The target was L-threonylcarbamoyladenylate synthase from an Erysipelotrichaceae bacterium.

Target sequence: MNKIFELAKNALNNHQIIAFPTETVFGLGIYYDDYQAYLKMNEIKRRNENKPYTLMLSSIEEITKYADVADKYWPIIKKYMPGSLTILVKCKDTIPNFINHGTGIIGIRIPSNKEALDLLKSLEKPLLVPSANKANEKPAMNDLEVKNIFGDEIAVVLPGEAKGGQPSTIIDLTDKKIELVRAGPISLKDIENCLD

Starting minibinder sequence: DEEDEDEEFEEFYRRLRRLMRKDPKKDDEDDREESRRLDRLLEAYFRFRKARRKGRDDDGRRDLERAMRRARRFIFKDYFSEIQ

Nothing was measured in the laboratory; all structures and outcomes were computed predictions.

## Trial 1: R72->W

Binder R72, in helix 3, only grazed target T174. The predicted verdict on R72->W was a large loss relative to the starting design. The variant could not be placed reliably on the target, so no contacts were available to explain the result.

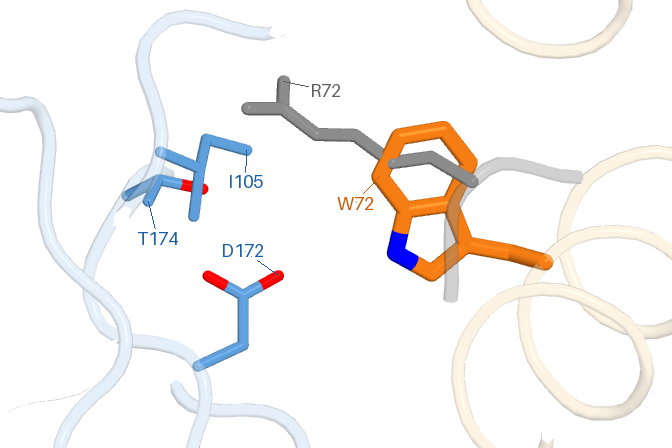
Binder R72->W near target I105, D172 and T174, with the old side chain in gray, the new one in orange and target residues in blue. These views use one predicted model apiece and draw its polar contacts as dashes; the text follows the consensus of the predictions, so the two can differ.

## Trial 2: R73->H

Binder R73, also in helix 3, lay at the edge of target E179 and L180. The substitution left predicted binding essentially as it was and was not retained. Histidine brushed L180, and binder R21 gained a hydrogen bond to the target H101 backbone. The arginine's marginal contacts were apparently dispensable.

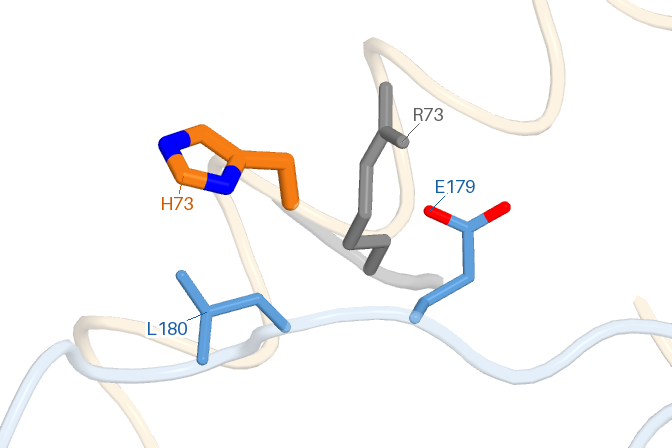
Binder R73->H near target E179 and L180.

## Trial 3: S81->G

Binder S81, at the end of helix 3, hydrogen-bonded to target K51. Glycine gave a design predicted to bind more tightly, which became the incumbent. The G81 backbone hydrogen-bonded to target R182. Binder R15 gained a salt bridge with target D175, binder R72 a hydrogen bond to the target D172 backbone, and binder R18 packing against target T103, while the C-terminal Q84 shifted its contacts. Glycine's small size and conformational freedom may have let the tail and helices settle together.

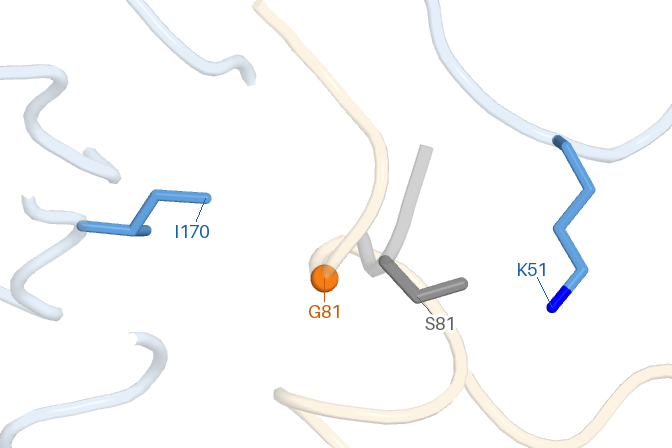
Binder S81->G near target K51 and I170.

## Trial 4: F80->Y

Binder F80, in helix 3, packed against target P52, L88 and I105. With tyrosine in its place, predicted affinity fell sharply. The ring kept P52 and L88 but lost I105, and the bridge from binder R15 to target D175 disappeared. The added hydroxyl was probably a poor fit for this nonpolar patch.

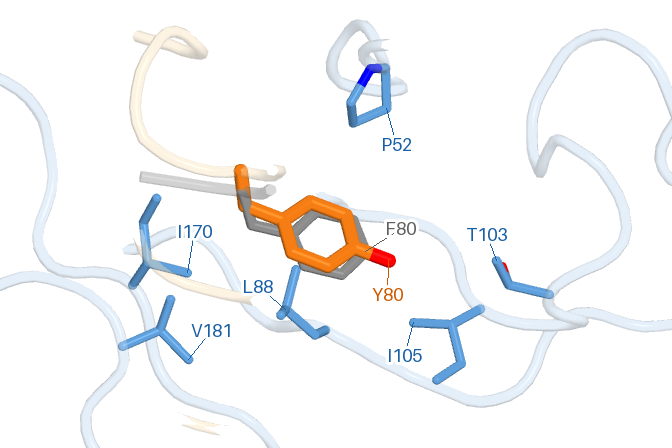
Binder F80->Y among target P52, L88, T103, I105, I170 and V181.

## Trial 5: D78->F

Binder D78, in helix 3, had no persistent target contact in the incumbent. Following D78->F, predicted binding was reduced. The F78 backbone hydrogen-bonded to target K51, but binder E8 lost its salt bridge with target K176. An acid may suit the neighborhood of K51 better, since D78 had paired with it in the starting design.

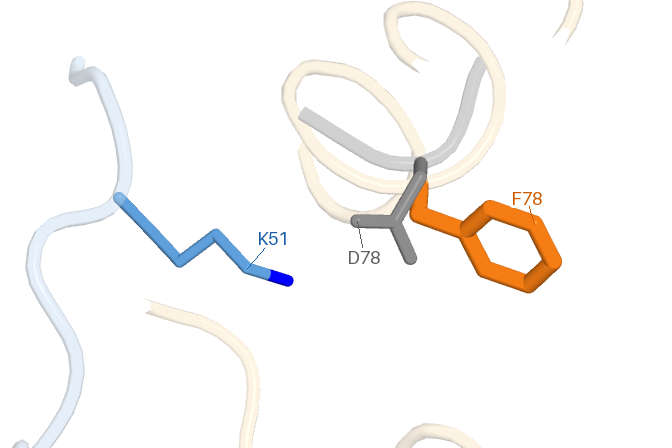
Binder D78->F beside target K51.

## Trial 6: E8->W

Binder E8, in helix 1, formed a salt bridge with target K176. Predicted affinity for the tryptophan variant was classed as compromised. W8 packed against K176 and hydrogen-bonded to target D175, while binder R15 lost its bridge to D175. The new contacts apparently could not replace the charge pairs.

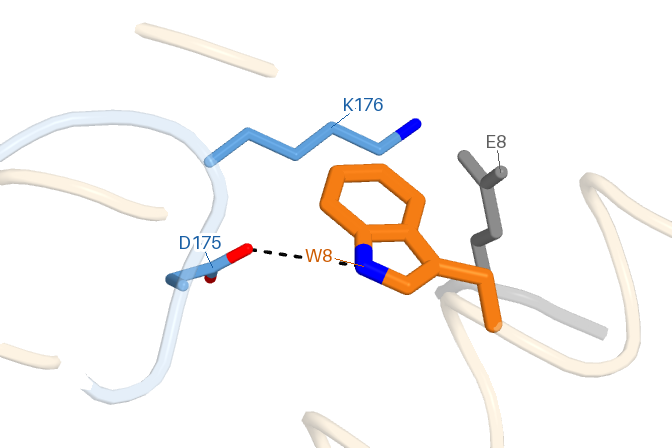
Binder E8->W beside target D175 and K176.

## Trial 7: Q84->D

The binder's terminal Q84 packed against target T54, M56, V129 and P130, with backbone hydrogen bonds to T54, T86, R109 and S168. The computed verdict on Q84->D was a large loss. Aspartate gained a salt bridge with target R109, but of the former contacts only the T54 hydrogen bond remained. A shorter, charged side chain probably could not fill this partly nonpolar site.

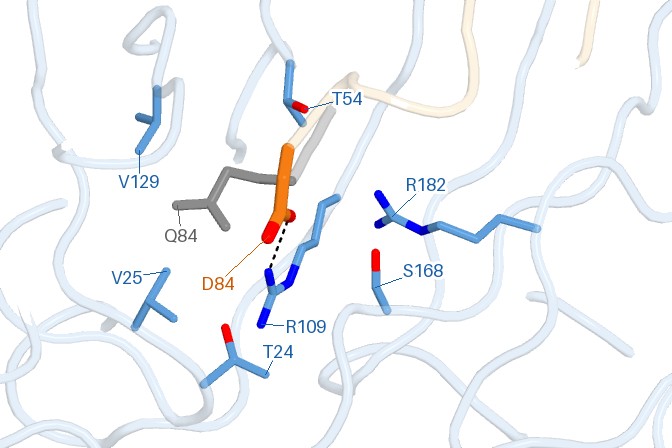
Binder Q84->D among target T24, V25, T54, R109, V129, S168 and R182.

## Trial 8: E82->L

Binder E82, in the C-terminal tail, made only glancing contact with target R182. The effect of leucine was to reduce predicted binding greatly. No dependable bound structure emerged, leaving the cause uncertain. The acid may have complemented the nearby target residues R47, K51 and R182, all of them basic.

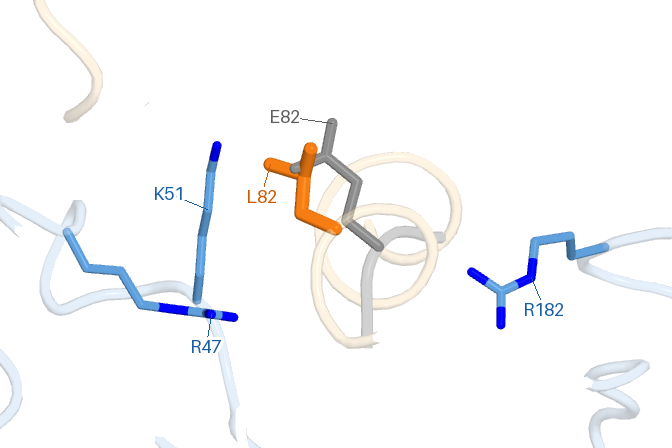
Binder E82->L near target R47, K51 and R182.

## Trial 9: K22->Y

Binder K22, in helix 1, had no lasting contact with the target. The tyrosine variant was predicted to bind about as tightly as the incumbent and was not kept. Y22 also stayed clear of the target, which probably explains why exchanging these large side chains mattered little.

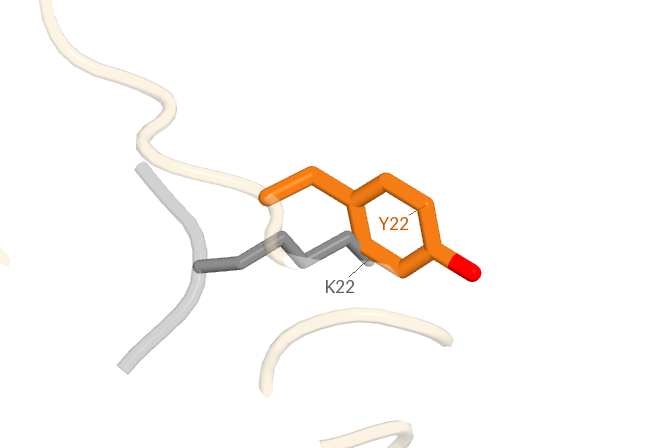
Binder K22->Y, with no target residue close enough to be drawn.

## Trial 10: G81->M

Binder G81 hydrogen-bonded to target R182 through its backbone. When methionine was introduced, predicted affinity dropped steeply. That bond survived, but the links from binder R15 to target D175 and from binder R72 to target D172, which had appeared with glycine, were lost. Together with the serine comparison, this suggested that a side chain here disturbed the seating of the whole binder.

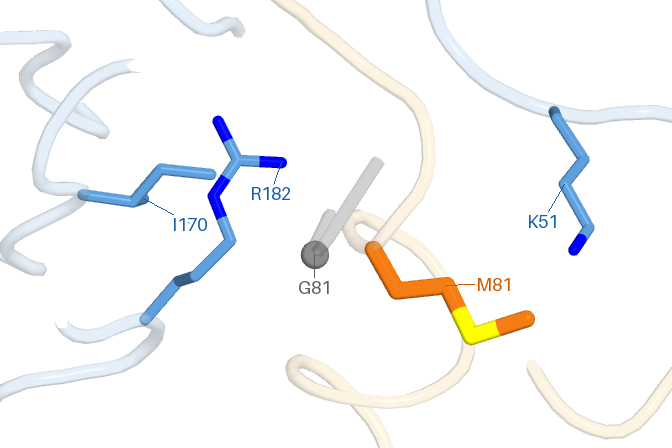
Binder G81->M near target K51, I170 and R182.

## Trial 11: R18->W

Binder R18, in helix 1, rested against target T103. After R18->W, modelled binding was weaker. Tryptophan packed against both T103 and target H101, but binder E8 and R15 lost their salt bridges with target K176 and D175. The bulky ring may have displaced helix 1.

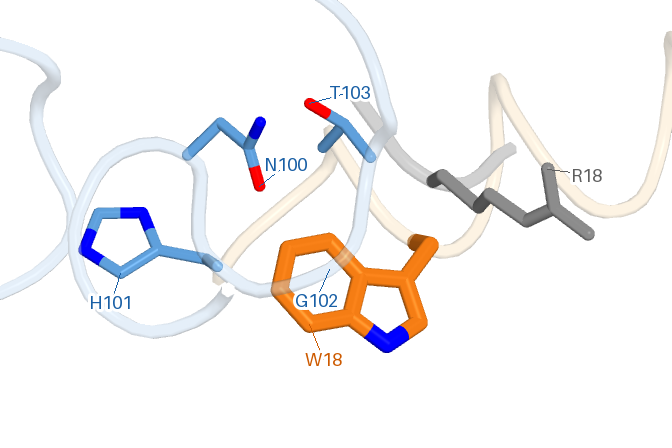
Binder R18->W beside target N100, H101, G102 and T103.

## Trial 12: E8->K

This substitution reversed the charge of binder E8, the partner of target K176. Computed affinity was classed as diminished. K8 found no stable partner, and binder R15 again lost target D175. The losses with both lysine and tryptophan suggested that the negative charge itself helped position helix 1.

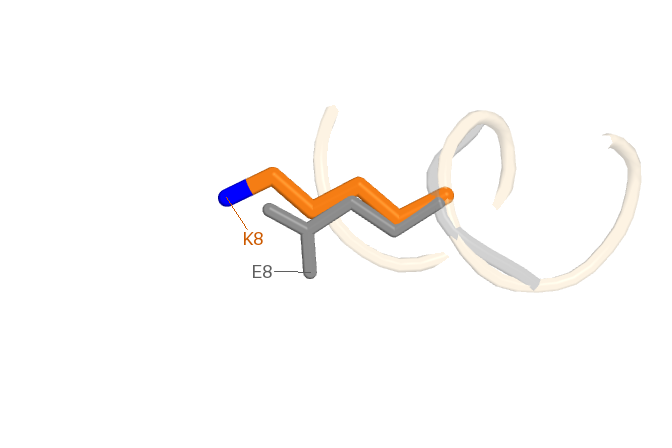
Binder E8->K, with the old binder overlaid on the new pose and no target residue close enough to be drawn.

## Trial 13: F80->L

Leucine replaced binder F80, whose ring lay against target P52, L88 and I105. The verdict was a large predicted loss. No reliable binding mode was obtained. With the tyrosine result, this implied that the patch favored phenylalanine's particular size and shape, and that hydrophobicity alone was insufficient.

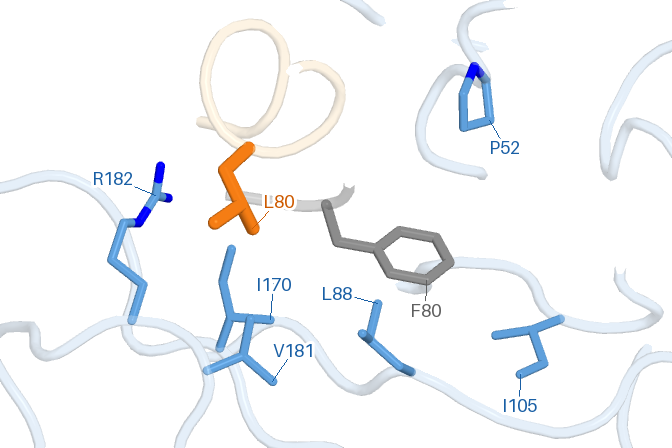
Binder F80->L among target P52, L88, I105, I170, V181 and R182.

## Trial 14: F76->S

Binder F76, a helical turn before F80, packed against target L88, I105, D172 and V181. The substitution greatly weakened predicted binding. Serine reached only V181, and binder Q84 lost its contacts with target T54 and M56. A small polar residue probably left the hydrophobic surface uncovered, with effects extending to the tail.

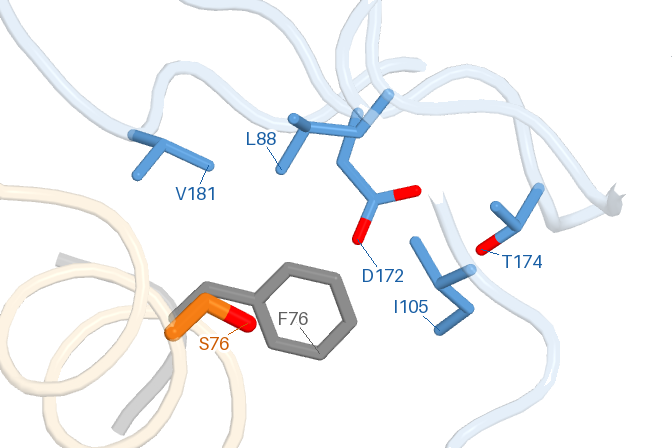
Binder F76->S near target L88, I105, D172, T174 and V181.

## Trial 15: E11->F

Binder E11, in helix 1, did not touch the target consistently. The phenylalanine variant was predicted to bind more loosely than the incumbent. F11 only skimmed target G102. Binder L19 gained packing against target N50 and H101, but binder E8 lost target K176 and binder R15 lost target I105, suggesting an unfavorable shift of helix 1.

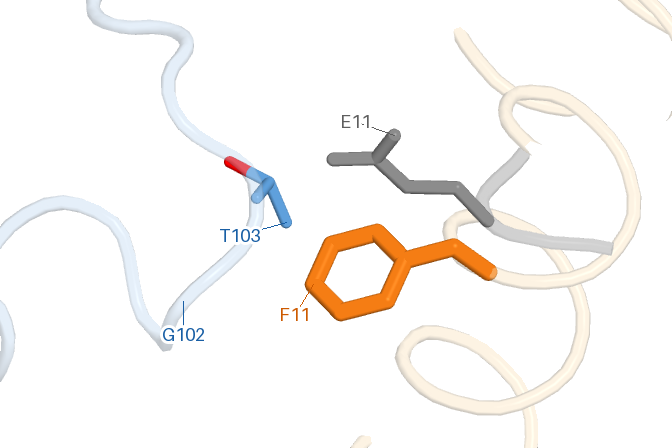
Binder E11->F near target G102 and T103, with the old binder overlaid on the new pose.

## Trial 16: K22->A

Binder K22 still had no persistent partner on the target. With alanine in its place, predicted affinity rose, and this design became the incumbent. The A22 backbone hydrogen-bonded to target N50, while neighboring binder D23 packed against target E49 and N50 and hydrogen-bonded to the N50 backbone. Binder R18 lost its packing against target T103. Because tyrosine had made little difference, the gain probably came from reduced bulk, which let the end of helix 1 approach this target loop.

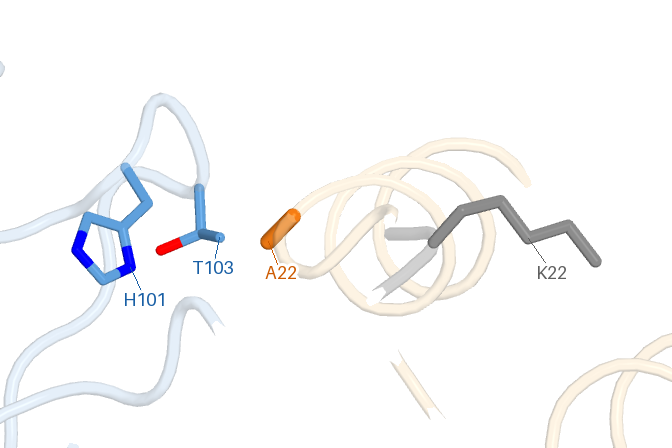
Binder K22->A near target H101 and T103, with the old binder overlaid on the new pose.

## Trial 17: F80->Y

Tyrosine was tested on the new incumbent, in which binder F80 still contacted target P52, L88 and I105. Following the substitution, predicted binding was strongly reduced. Y80 again lost I105, and binder D23 lost its packing against target E49 and N50. The hydroxyl thus appeared poorly tolerated in both backgrounds.

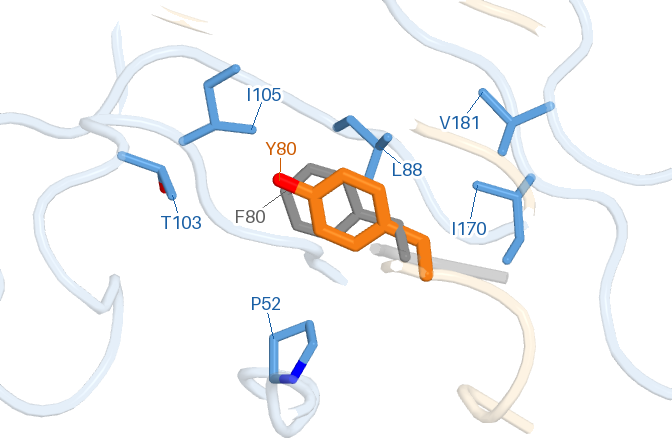
Binder F80->Y among target P52, L88, T103, I105, I170 and V181.

## Trial 18: R72->K

Binder R72 now formed a salt bridge with target D172, hydrogen-bonded to the backbones of D172 and K177, and packed against E179. Predicted affinity for the lysine variant was classed as compromised. K72 bridged to target D172 and D175 and kept the E179 packing, but lacked the backbone hydrogen bonds. As neither lysine nor tryptophan matched arginine, the guanidinium group's combination of charge and hydrogen bonding probably mattered.

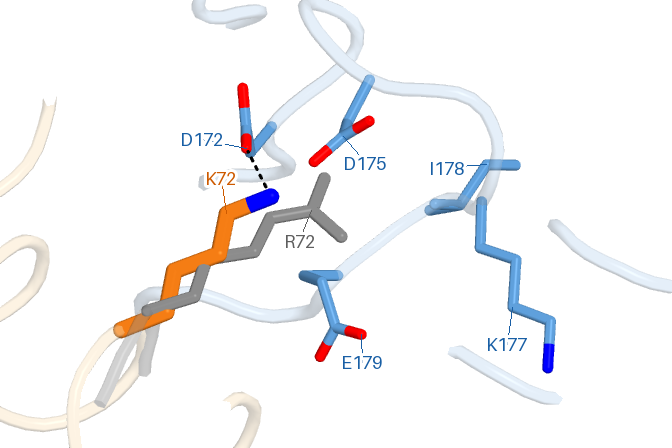
Binder R72->K near target D172, D175, K177, I178 and E179.

## Final design

The best design carried K22->A/S81->G. It had a confidently modelled interface and was predicted to bind far better than the starting design.

Final sequence: DEEDEDEEFEEFYRRLRRLMRADPKKDDEDDREESRRLDRLLEAYFRFRKARRKGRDDDGRRDLERAMRRARRFIFKDYFGEIQ

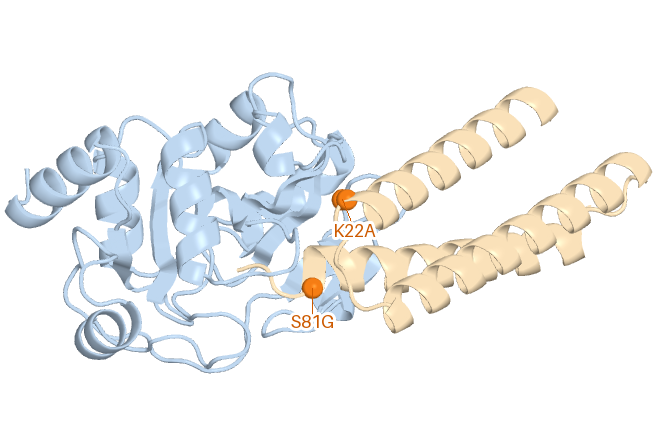
The final complex, with the target in pale blue, the binder in pale orange and side chains differing from the start as orange spheres.

## What the predictions favor

The predictions favored phenylalanine at binder positions 76 and 80, covering the nonpolar surface of target P52, L88, I105 and V181. They also favored a terminal glutamine at 84, packed against target T54 and M56 and held by backbone hydrogen bonds. Binder Y79 and I83 contacted target P52 and its surroundings but were not varied.

Around this core, the preferred charges were arginine at binder 72 for target D172, glutamate at binder 8 for target K176, and acids at binder 78 and 82 near target K51 and R182. Binder R15, though never substituted, lost its bridge to target D175 in many weaker designs. Glycine at binder 81 and alanine at 22 appeared to let the backbone itself reach target R182 and N50.

The predictions argued against smaller or more polar residues at binder 76 and 80, aspartate at 84, and added bulk at 81. They also disfavored aromatic residues at 8, 11, 18, 72 and 78, where any local contacts gained did not make up for what was lost.